User: The target is a DUF3293 domain-containing protein from Streptomyces.

Target sequence: MHVTGATVLSPVWDHYRTAVVDIRLPGRTVHVEPRAFGTAEGRFPEAAGGAAVHVITAWNPRGRTASAGANARAHRLLLGRLRRLGLGWWPAEGGDPGGTHREESVAVVGLDDAAARALGRRFGQDAVFAWTPGAWRVLACATGAVSVSGWAASARGRARSRPAG

Starting binder: MKKIKKLLEKIIEGEEDKEPSKLAKKMKKEAIKKVRKRYGKKAKDILPSLVKEGDNYYIVVRFKVDGKKKEEVKLKVSPDEE

A model of the two together, with the target as the first chain:
């Protein structure tokens, strides 16, 4: 009596559908927030050349909080894998909109969705993100499920919000 | 008649074509309207997503009421019917 519909509504999917991501590009940090699907606000990174940008973490495999040391080690292994694959990447960080939970991540260019899912599975992740000019997408690593939203991108931490008085 | 499945797959794959964007906007508008009809101004931070799971497509709308998160499935589409 248990149905796949419950998976669509699970707290894990809400977490990924509402997550925000910072990507540290040269000279600026881009903050990405989900929007209603069909919406694209702001500038897609020129450095990606129009290709998909995948955001992947190695932290907290299987959704279980890991020690700082274990997470740092997993992140280094992910970076080593990207180096062996010859892929470019930027530092990134994903988390809830309120900033309570943040996970060190990478924003990768040069993967297709299947390869991104495979990397997520290798590091025990339930989902990875895929960002294109048209959409912000959550890719389930095991099942092939996809959630599509729009996006808004803005610069973070570059300018003072008001002059010192 | 053109198959809705092909248009939905383009949206799922993140492709930005005029036809999928038009369909996506229409589906989004209807989902938001249904949430607002039920909850009025109490529904905040309304965020509709298109979700594919297996062979099924859904609109999932996340929103808040009185600061608490809610999600509601608004549309199930069966693309095999065309």
């Amino acid at each position: 009596m248990h149905v796949t519909g419950a998976t669509v509504l699970s707290p894990v999917w809400d977490h990924y559908r509402t997550a925000v991501v910072d990507i540290r590009l040269p000279g600026r940090t881009v903050h990405v927030e989900p929007r209603a699907f069909g919406t694209a606000e702001g500038r897609f990174p020129e450095a990606a050349g129009g290709a998909a940008v995948h955001v992947i973490t190695a932290w907290n495999p299987r959704g279980r909080t890991a020690s700082a040391g274990a997470n740092a080690r997993a992140h280094r292994l992910l970076l080593g894998r990207l180096r062996r694959l010859g892929l470019g990447w930027w530092p990134a960080e994903g988390g809830d909109p309120g900033g309570t939970h943040r996970e060190e991540s990478v924003a990768v260019v040069g993967l297709d969705d299947a390869a991104a899912r495979a990397l997520g599975r290798r590091f025990g992740q339930d989902a990875v993100f895929a960002w294109t000019p048209g959409a912000w997408r959550v890719l389930a690593c095991a099942t092939g499920a996809v959630s599509v939203s729009g996006w808004a991108a803005s610069a973070r931490g570059r300018a003072r919000s008001r002059p010192a008085g | 008649m053109k198959k809705i499945k092909k248009l939905l797959e383009k949206i799922i794959e993140g492709e930005e074509d005029k036809e999928p964007s038009k369909l996506a906007k229409k589906m989004k508008k209807e989902a938001i309207k249904k949430v607002r009809k039920r909850y009025g101004k109490k529904a905040k931070d309304i965020l509709p997503s298109l979700v594919k799971e297996g062979d099924n497509y859904y609109i999932v709308v996340r929103f808040k009421v009185d600061g608490k998160k809610k999600e509601e499935v608004k549309l199930k589409v069966s693309p095999d019917e065309e």

Every structure here is modelled, and every verdict on binding is a prediction drawn from those models rather than a measurement.

What does the binder swap E30->A do?

Model: It is expected to help, and this mutant becomes the best design so far. Position 30 is in the binder's second helix, where neither glutamate nor alanine keeps contact with the target. Alanine favors helices and may steady the fold, but the contacts don't explain the gain.

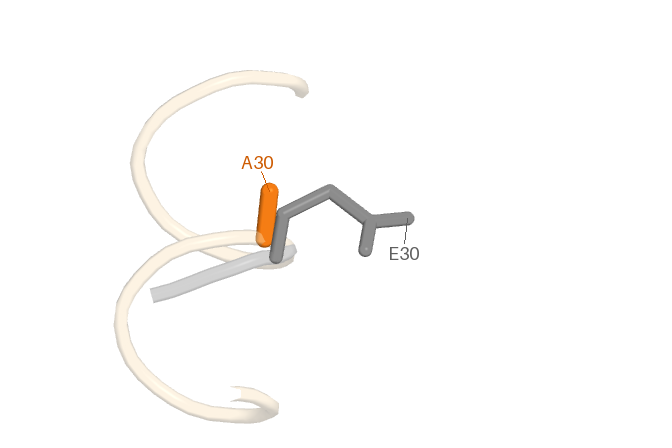
E30->A is shown with the old side chain in gray and the new in orange; target residues, blue in these close-ups, are too distant to appear here. Only one of the repeated predictions is pictured each time, with dashes for its possible hydrogen bonds; the text counts only contacts that most of the models share.

User: Keeping A30, what about E72->I?

Model: That mutant ranks lower. E72, on the binder's third strand, forms a salt bridge with target R17, although it also sits near the negative target D14. Isoleucine engages neither, and the binder shifts. The bridge seems to be worth more than relief from the repulsion.

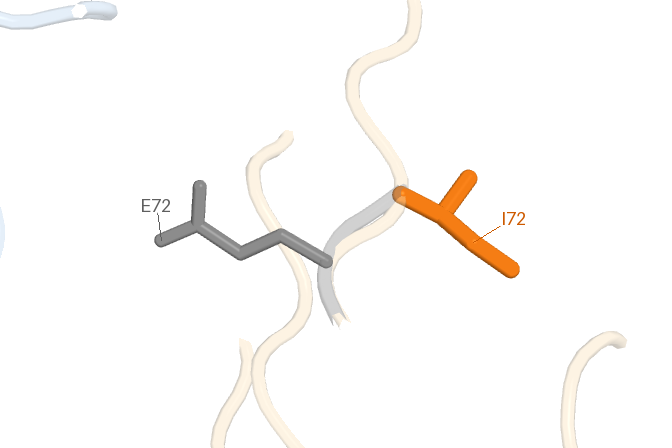
E72->I is shown with the old binder laid onto the new pose and no target residue near enough to draw.

User: And L75->F, on the same strand?

Model: The ranking hardly moves, so L75 stays. Neither side chain has a lasting contact with the target in this comparison, so the larger ring appears to add nothing. Nearby, binder K74 loses its contact with target V8 at no evident cost.

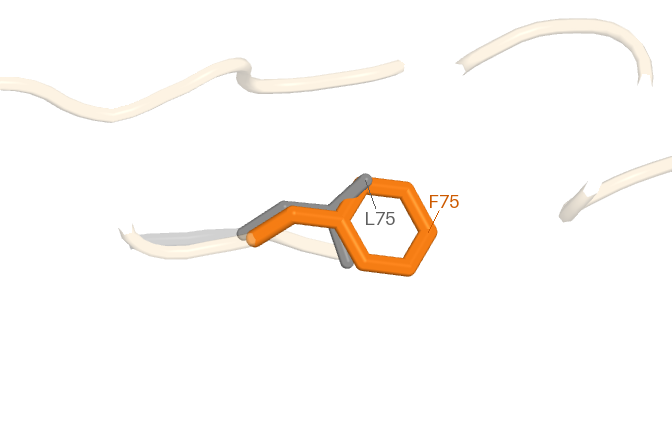
L75->F is shown, with no target residue in drawing range.

User: What happens with P48->L/S49->P/E72->I?

Model: This mutant ranks far lower. On the binder's first strand, L48 still rests against target A36 and F37, but the backbone hydrogen bond P48 makes with F37 is gone. P49 trades serine's hydrogen bond to target S149 for contact with target R17, I72 again gives up the salt bridge, and the pose changes. Proline lacks a backbone NH and may distort the strand at 49, though the damage can't be assigned to one swap.

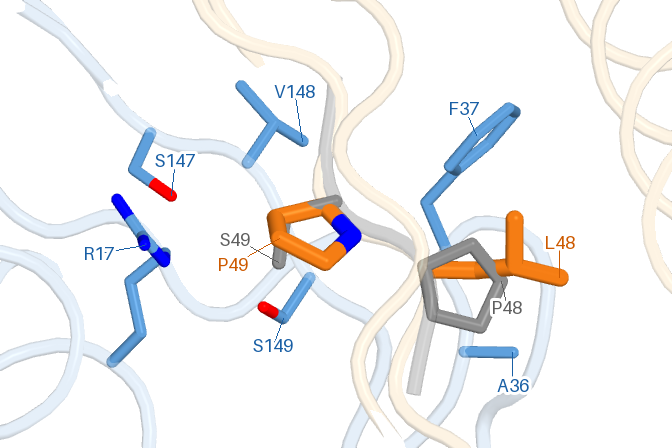
S49->P and P48->L are shown with target R17, A36, F37 and S147 to S149.

User: How does V60->I fare?

Model: It comes out about level, and V60 is retained. On the binder's second strand, valine lies against target R17, while isoleucine meets target L9 instead. One contact appears to substitute for the other.

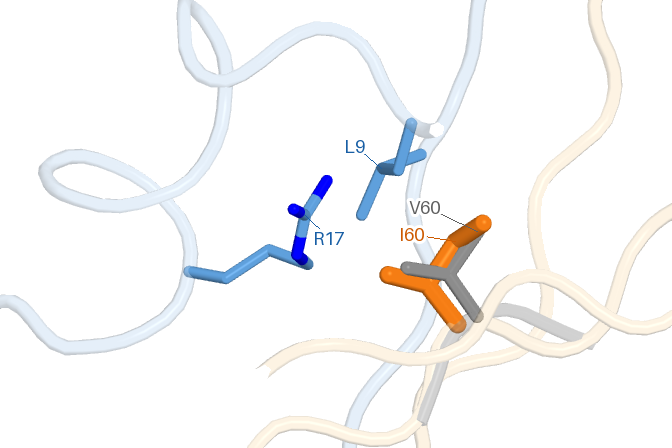
V60->I is shown with target L9 and R17.

User: What about L47->I/K52->F/R62->Q?

Model: Together they are expected to hurt. On the binder's first strand, I47 keeps target R35 but lets go of P34, while F52 preserves the backbone hydrogen bond to target V146. On the second strand, R62 has a salt bridge to target D14 and touches T18; neutral Q62 instead bonds to the D14 backbone and touches R17. The binder also moves, and its S49 no longer bonds to target S149. Losing the charge pair is a plausible cause, but it isn't tested alone.

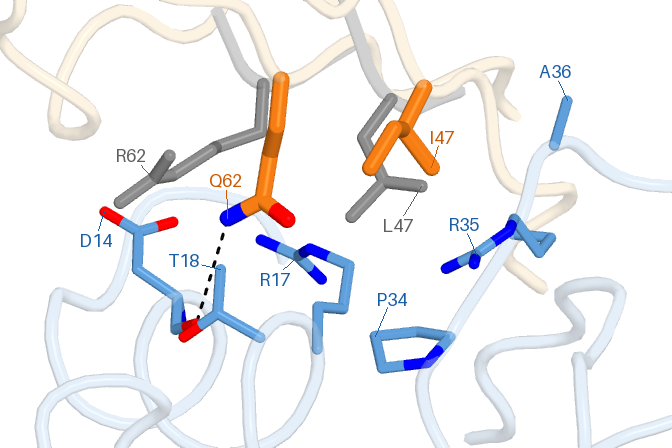
L47->I and R62->Q are shown with target D14, R17, T18 and P34 to A36.

User: And S49->L by itself?

Model: It ranks lower. Leucine reaches target R17 and S149, but has no hydroxyl to replace serine's hydrogen bond to S149. Binder R62 also loses touch with target T18. This suggests that a small polar side chain suits the spot better than added hydrophobic bulk.

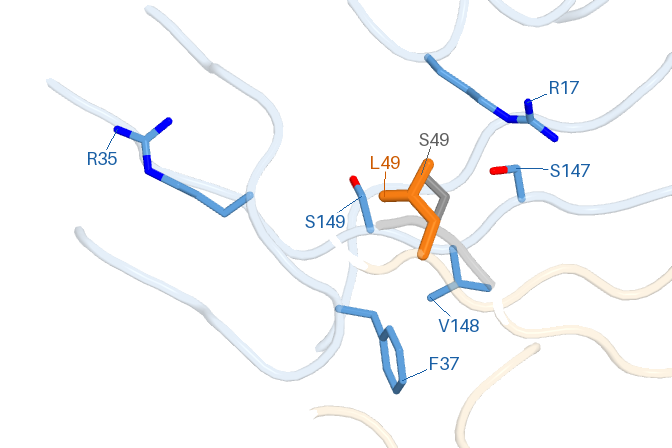
S49->L is shown with target R17, R35, F37 and S147 to S149.

User: What does A24->L/P48->I/R62->H do?

Model: The combination is expected to hurt. L24, in the binder's second helix, touches target F37 as alanine does. I48 keeps both the packing and the backbone bond with F37 but loses target A36. H62 stays against target T18, with a hydrogen bond to D14 in place of the salt bridge. Binder M27 also comes off F37. Crowding around that ring or weaker attraction to D14 could each contribute.

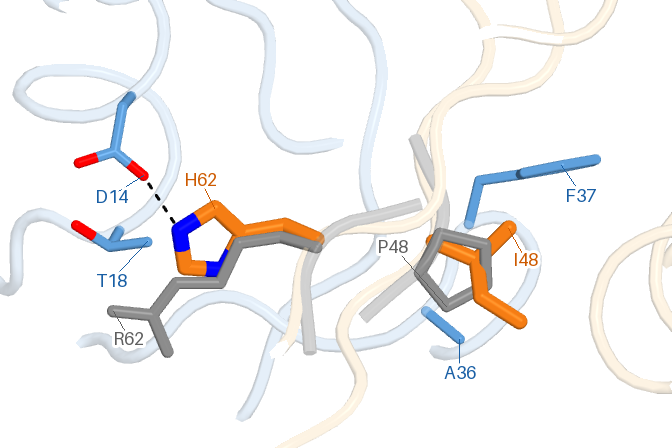
P48->I and R62->H are shown with target D14, T18, A36 and F37.

User: How about K52->V?

Model: It ranks far below the best design so far. Valine keeps the backbone hydrogen bond to target V146 and even adds packing against it. Yet the binder settles differently, with its A24 leaving target F37 and its E16 leaving target G134. The pose also shifts in the mutant containing F52, so lysine may help set the binder's position, but the local contacts don't explain so large a drop.

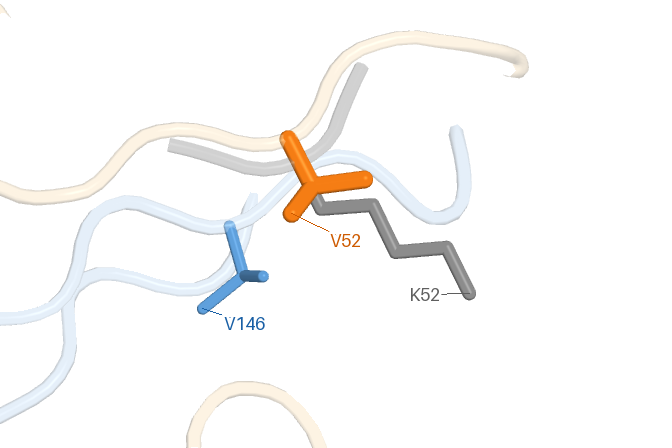
K52->V is shown beside target V146.

User: What happens with M27->L/K28->R/S78->N?

Model: This mutant ranks higher and becomes the best design so far, with all three swaps joining A30. In the binder's second helix, L27 takes over methionine's contact with target F37. R28 lies against target A36 and F37 as lysine does, and adds hydrogen bonds to T39 and the backbone of F37 and G38. In a binder loop, S78 only grazes target H2, and N78 has no lasting partner. Arginine's several hydrogen bond donors make it the likeliest contributor, though this mutant alone can't separate the three.

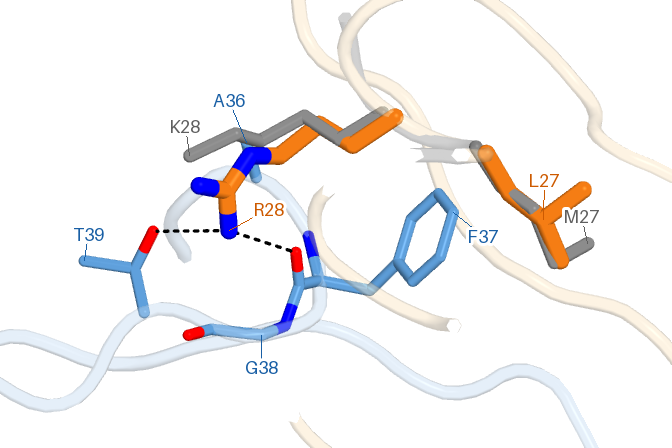
K28->R and M27->L are shown with target A36, F37, G38 and T39.

User: From that design, what does V73->K do?

Model: It is expected to hurt. Neither residue at this third-strand position holds on to the target, but binder R28 loses its bonds to target G38 and T39, and binder S49 its bond to target S149. Valine favors strands, so the effect may pass indirectly through the binder's fold.

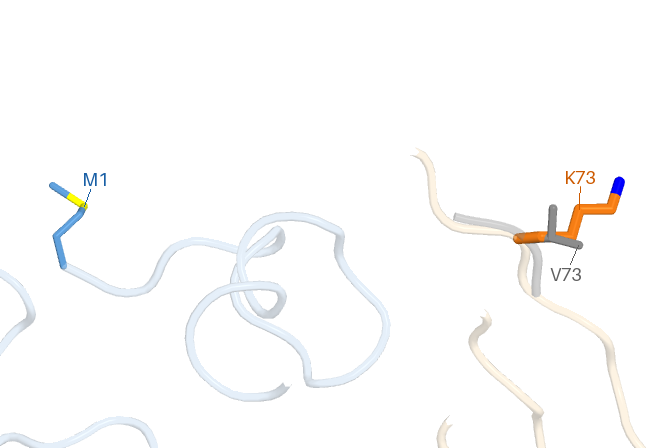
V73->K is shown with target M1.

User: And V60->I in this background?

Model: Again the ranking is essentially unchanged, and valine stays. V60 only brushes target R17 here, while isoleucine meets target L9. Binder I11 and P20 gain contacts, while the hydrogen bonds from binder G14 to target T132 and binder R28 to target T39 disappear. The gains and losses may cancel.

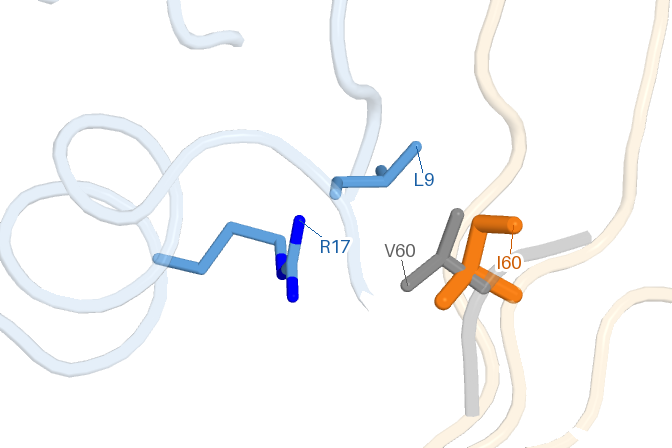
V60->I is shown near target L9 and R17.

User: What about E13->W/G14->Q/E53->Y?

Model: That set ranks lower. E13, in the binder's first helix, has a salt bridge to target R137 despite the nearby negative D113; tryptophan leans on target V146 instead. In the following loop, the backbone bond from position 14 moves from target T132 to R137. On the first strand, Y53 turns glancing contacts into packing against target V8 and A145. The binder shifts, breaking the salt bridges from its K70 and E72 to target D14 and R17. The aromatic contacts apparently don't repay those losses, but no single swap can be blamed.

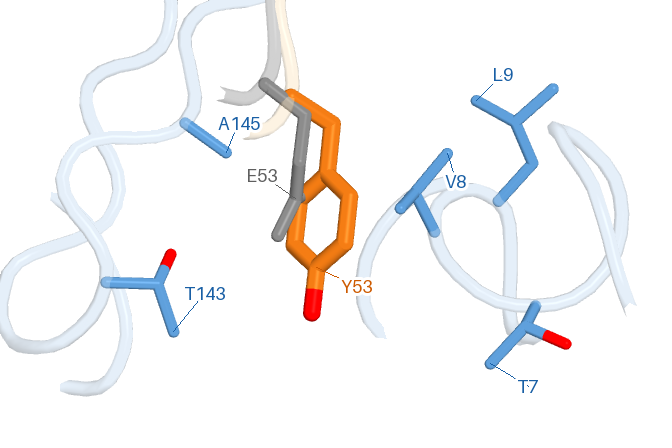
E53->Y is shown with target T7, V8, L9, T143 and A145.

User: How does K26->R do?

Model: It is expected to make little difference, so K26 remains. Lysine at this second-helix position has no regular target partner, and arginine only just reaches target M1, probably too lightly to matter.

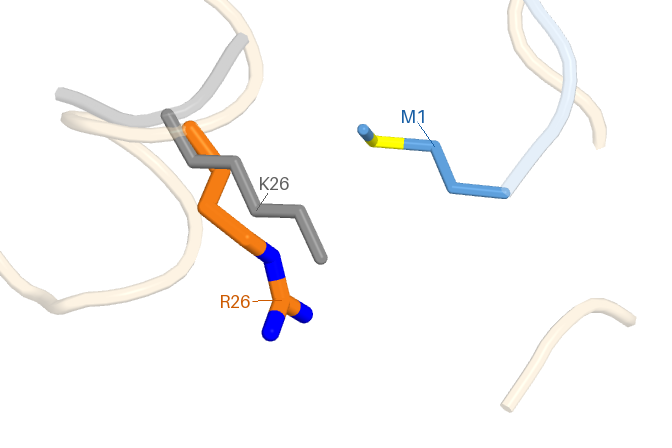
K26->R is shown with target M1.

User: And E53->D?

Model: This swap is expected to hurt. Glutamate skims target T7, V8, L9 and A145, while aspartate, with the same charge but one carbon shorter, settles against A145 alone. Binder R28 also loses its bonds to target G38 and T39. The shorter reach may alter how the binder sits, though the link is uncertain.

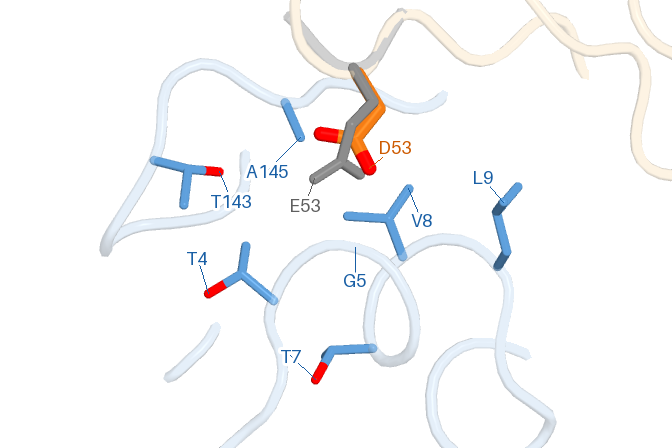
E53->D is shown with target residues including T7, V8, L9 and A145.

User: What if R28->K restores the lysine?

Model: The mutant ranks lower, so R28 stays. Lysine still covers target A36 and F37, but the hydrogen bonds to F37, G38 and T39 vanish. Because binder L27 and N78 are unchanged, this isolates a predicted benefit from arginine, probably because its broad guanidinium group can bond to several points on the target loop at once.

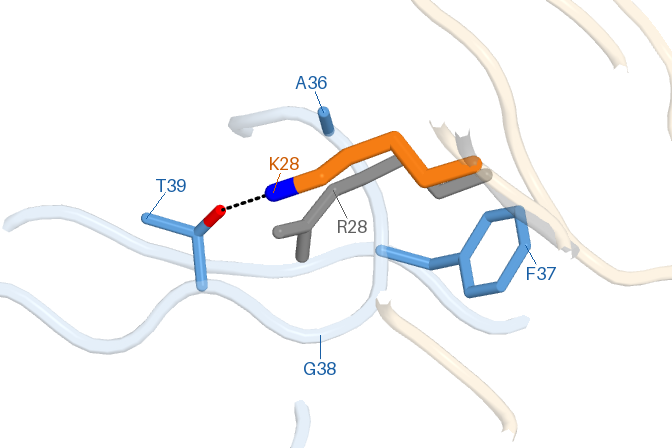
R28->K is shown with target A36, F37, G38 and T39.

User: What does E16->D do?

Model: It ranks about the same and isn't carried forward. In the loop after the binder's first helix, E16 rests on target P133 and G134, contacts that aspartate doesn't maintain. Binder D17 replaces G14 in bonding to target T132, and binder I11 gains target F37 and V148, which may compensate. Binder R28 loses its bonds to target G38 and T39 here too, so that loss doesn't always lower the ranking.

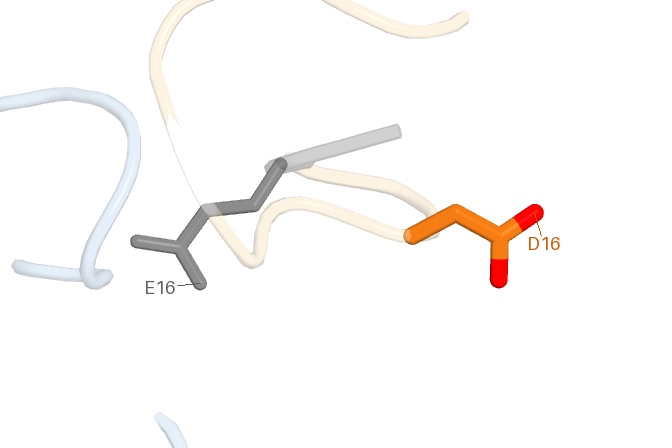
E16->D is shown with the old binder laid onto the new pose and no target residue close enough to include.

User: Which design is best overall?

Model: The one carrying M27->L/K28->R/E30->A/S78->N. It ranks far higher than the start, and its interface is predicted with confidence.

Final binder: MKKIKKLLEKIIEGEEDKEPSKLAKKLRKAAIKKVRKRYGKKAKDILPSLVKEGDNYYIVVRFKVDGKKKEEVKLKVNPDEE

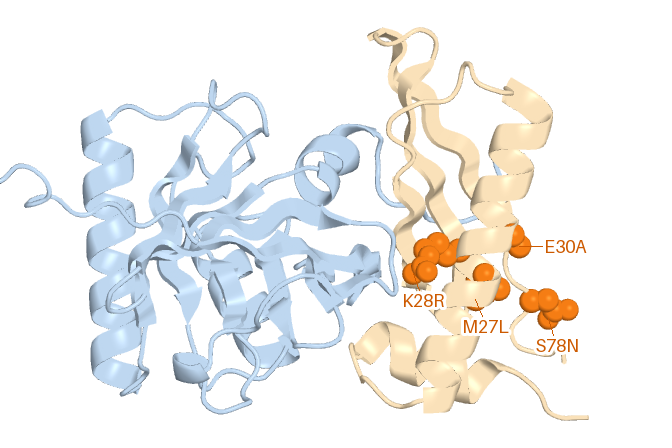
The whole final complex is shown with the target in pale blue, the binder in pale orange and the side chains that differ from the start as orange spheres.

User: What does this target want from a binder?

Model: The predictions favor a binder that pairs a strand with the target's backbone and surrounds target F37. Binder P48, L50 and K52 make backbone hydrogen bonds to target F37, V148 and V146, respectively. The nonpolar binder residues A24, L27, P48, L50 and I59 gather around F37, and arginine is preferred to lysine at 28, where it both packs and hydrogen bonds. Binder I12 adds packing on target V146 and a backbone bond to R137.

Around that core, the models favor matched polar partners: a small hydroxyl at binder 49 for target S149, positive side chains at 62 and 70 for target D14, and negative ones at 72 and 13 for target R17 and R137. Of these, only 49 and 72 are tested by single swaps. Away from the contacts, alanine at 30 and valine at 73 rank above the alternatives seen.

The predictions argue against trading those polar partners for hydrophobic bulk, replacing K52 with valine or shortening E53. Proline at 49 is also suspect, though it appears only alongside other swaps. Added packing is no guarantee of a higher ranking, especially when the rest of the binder moves with it.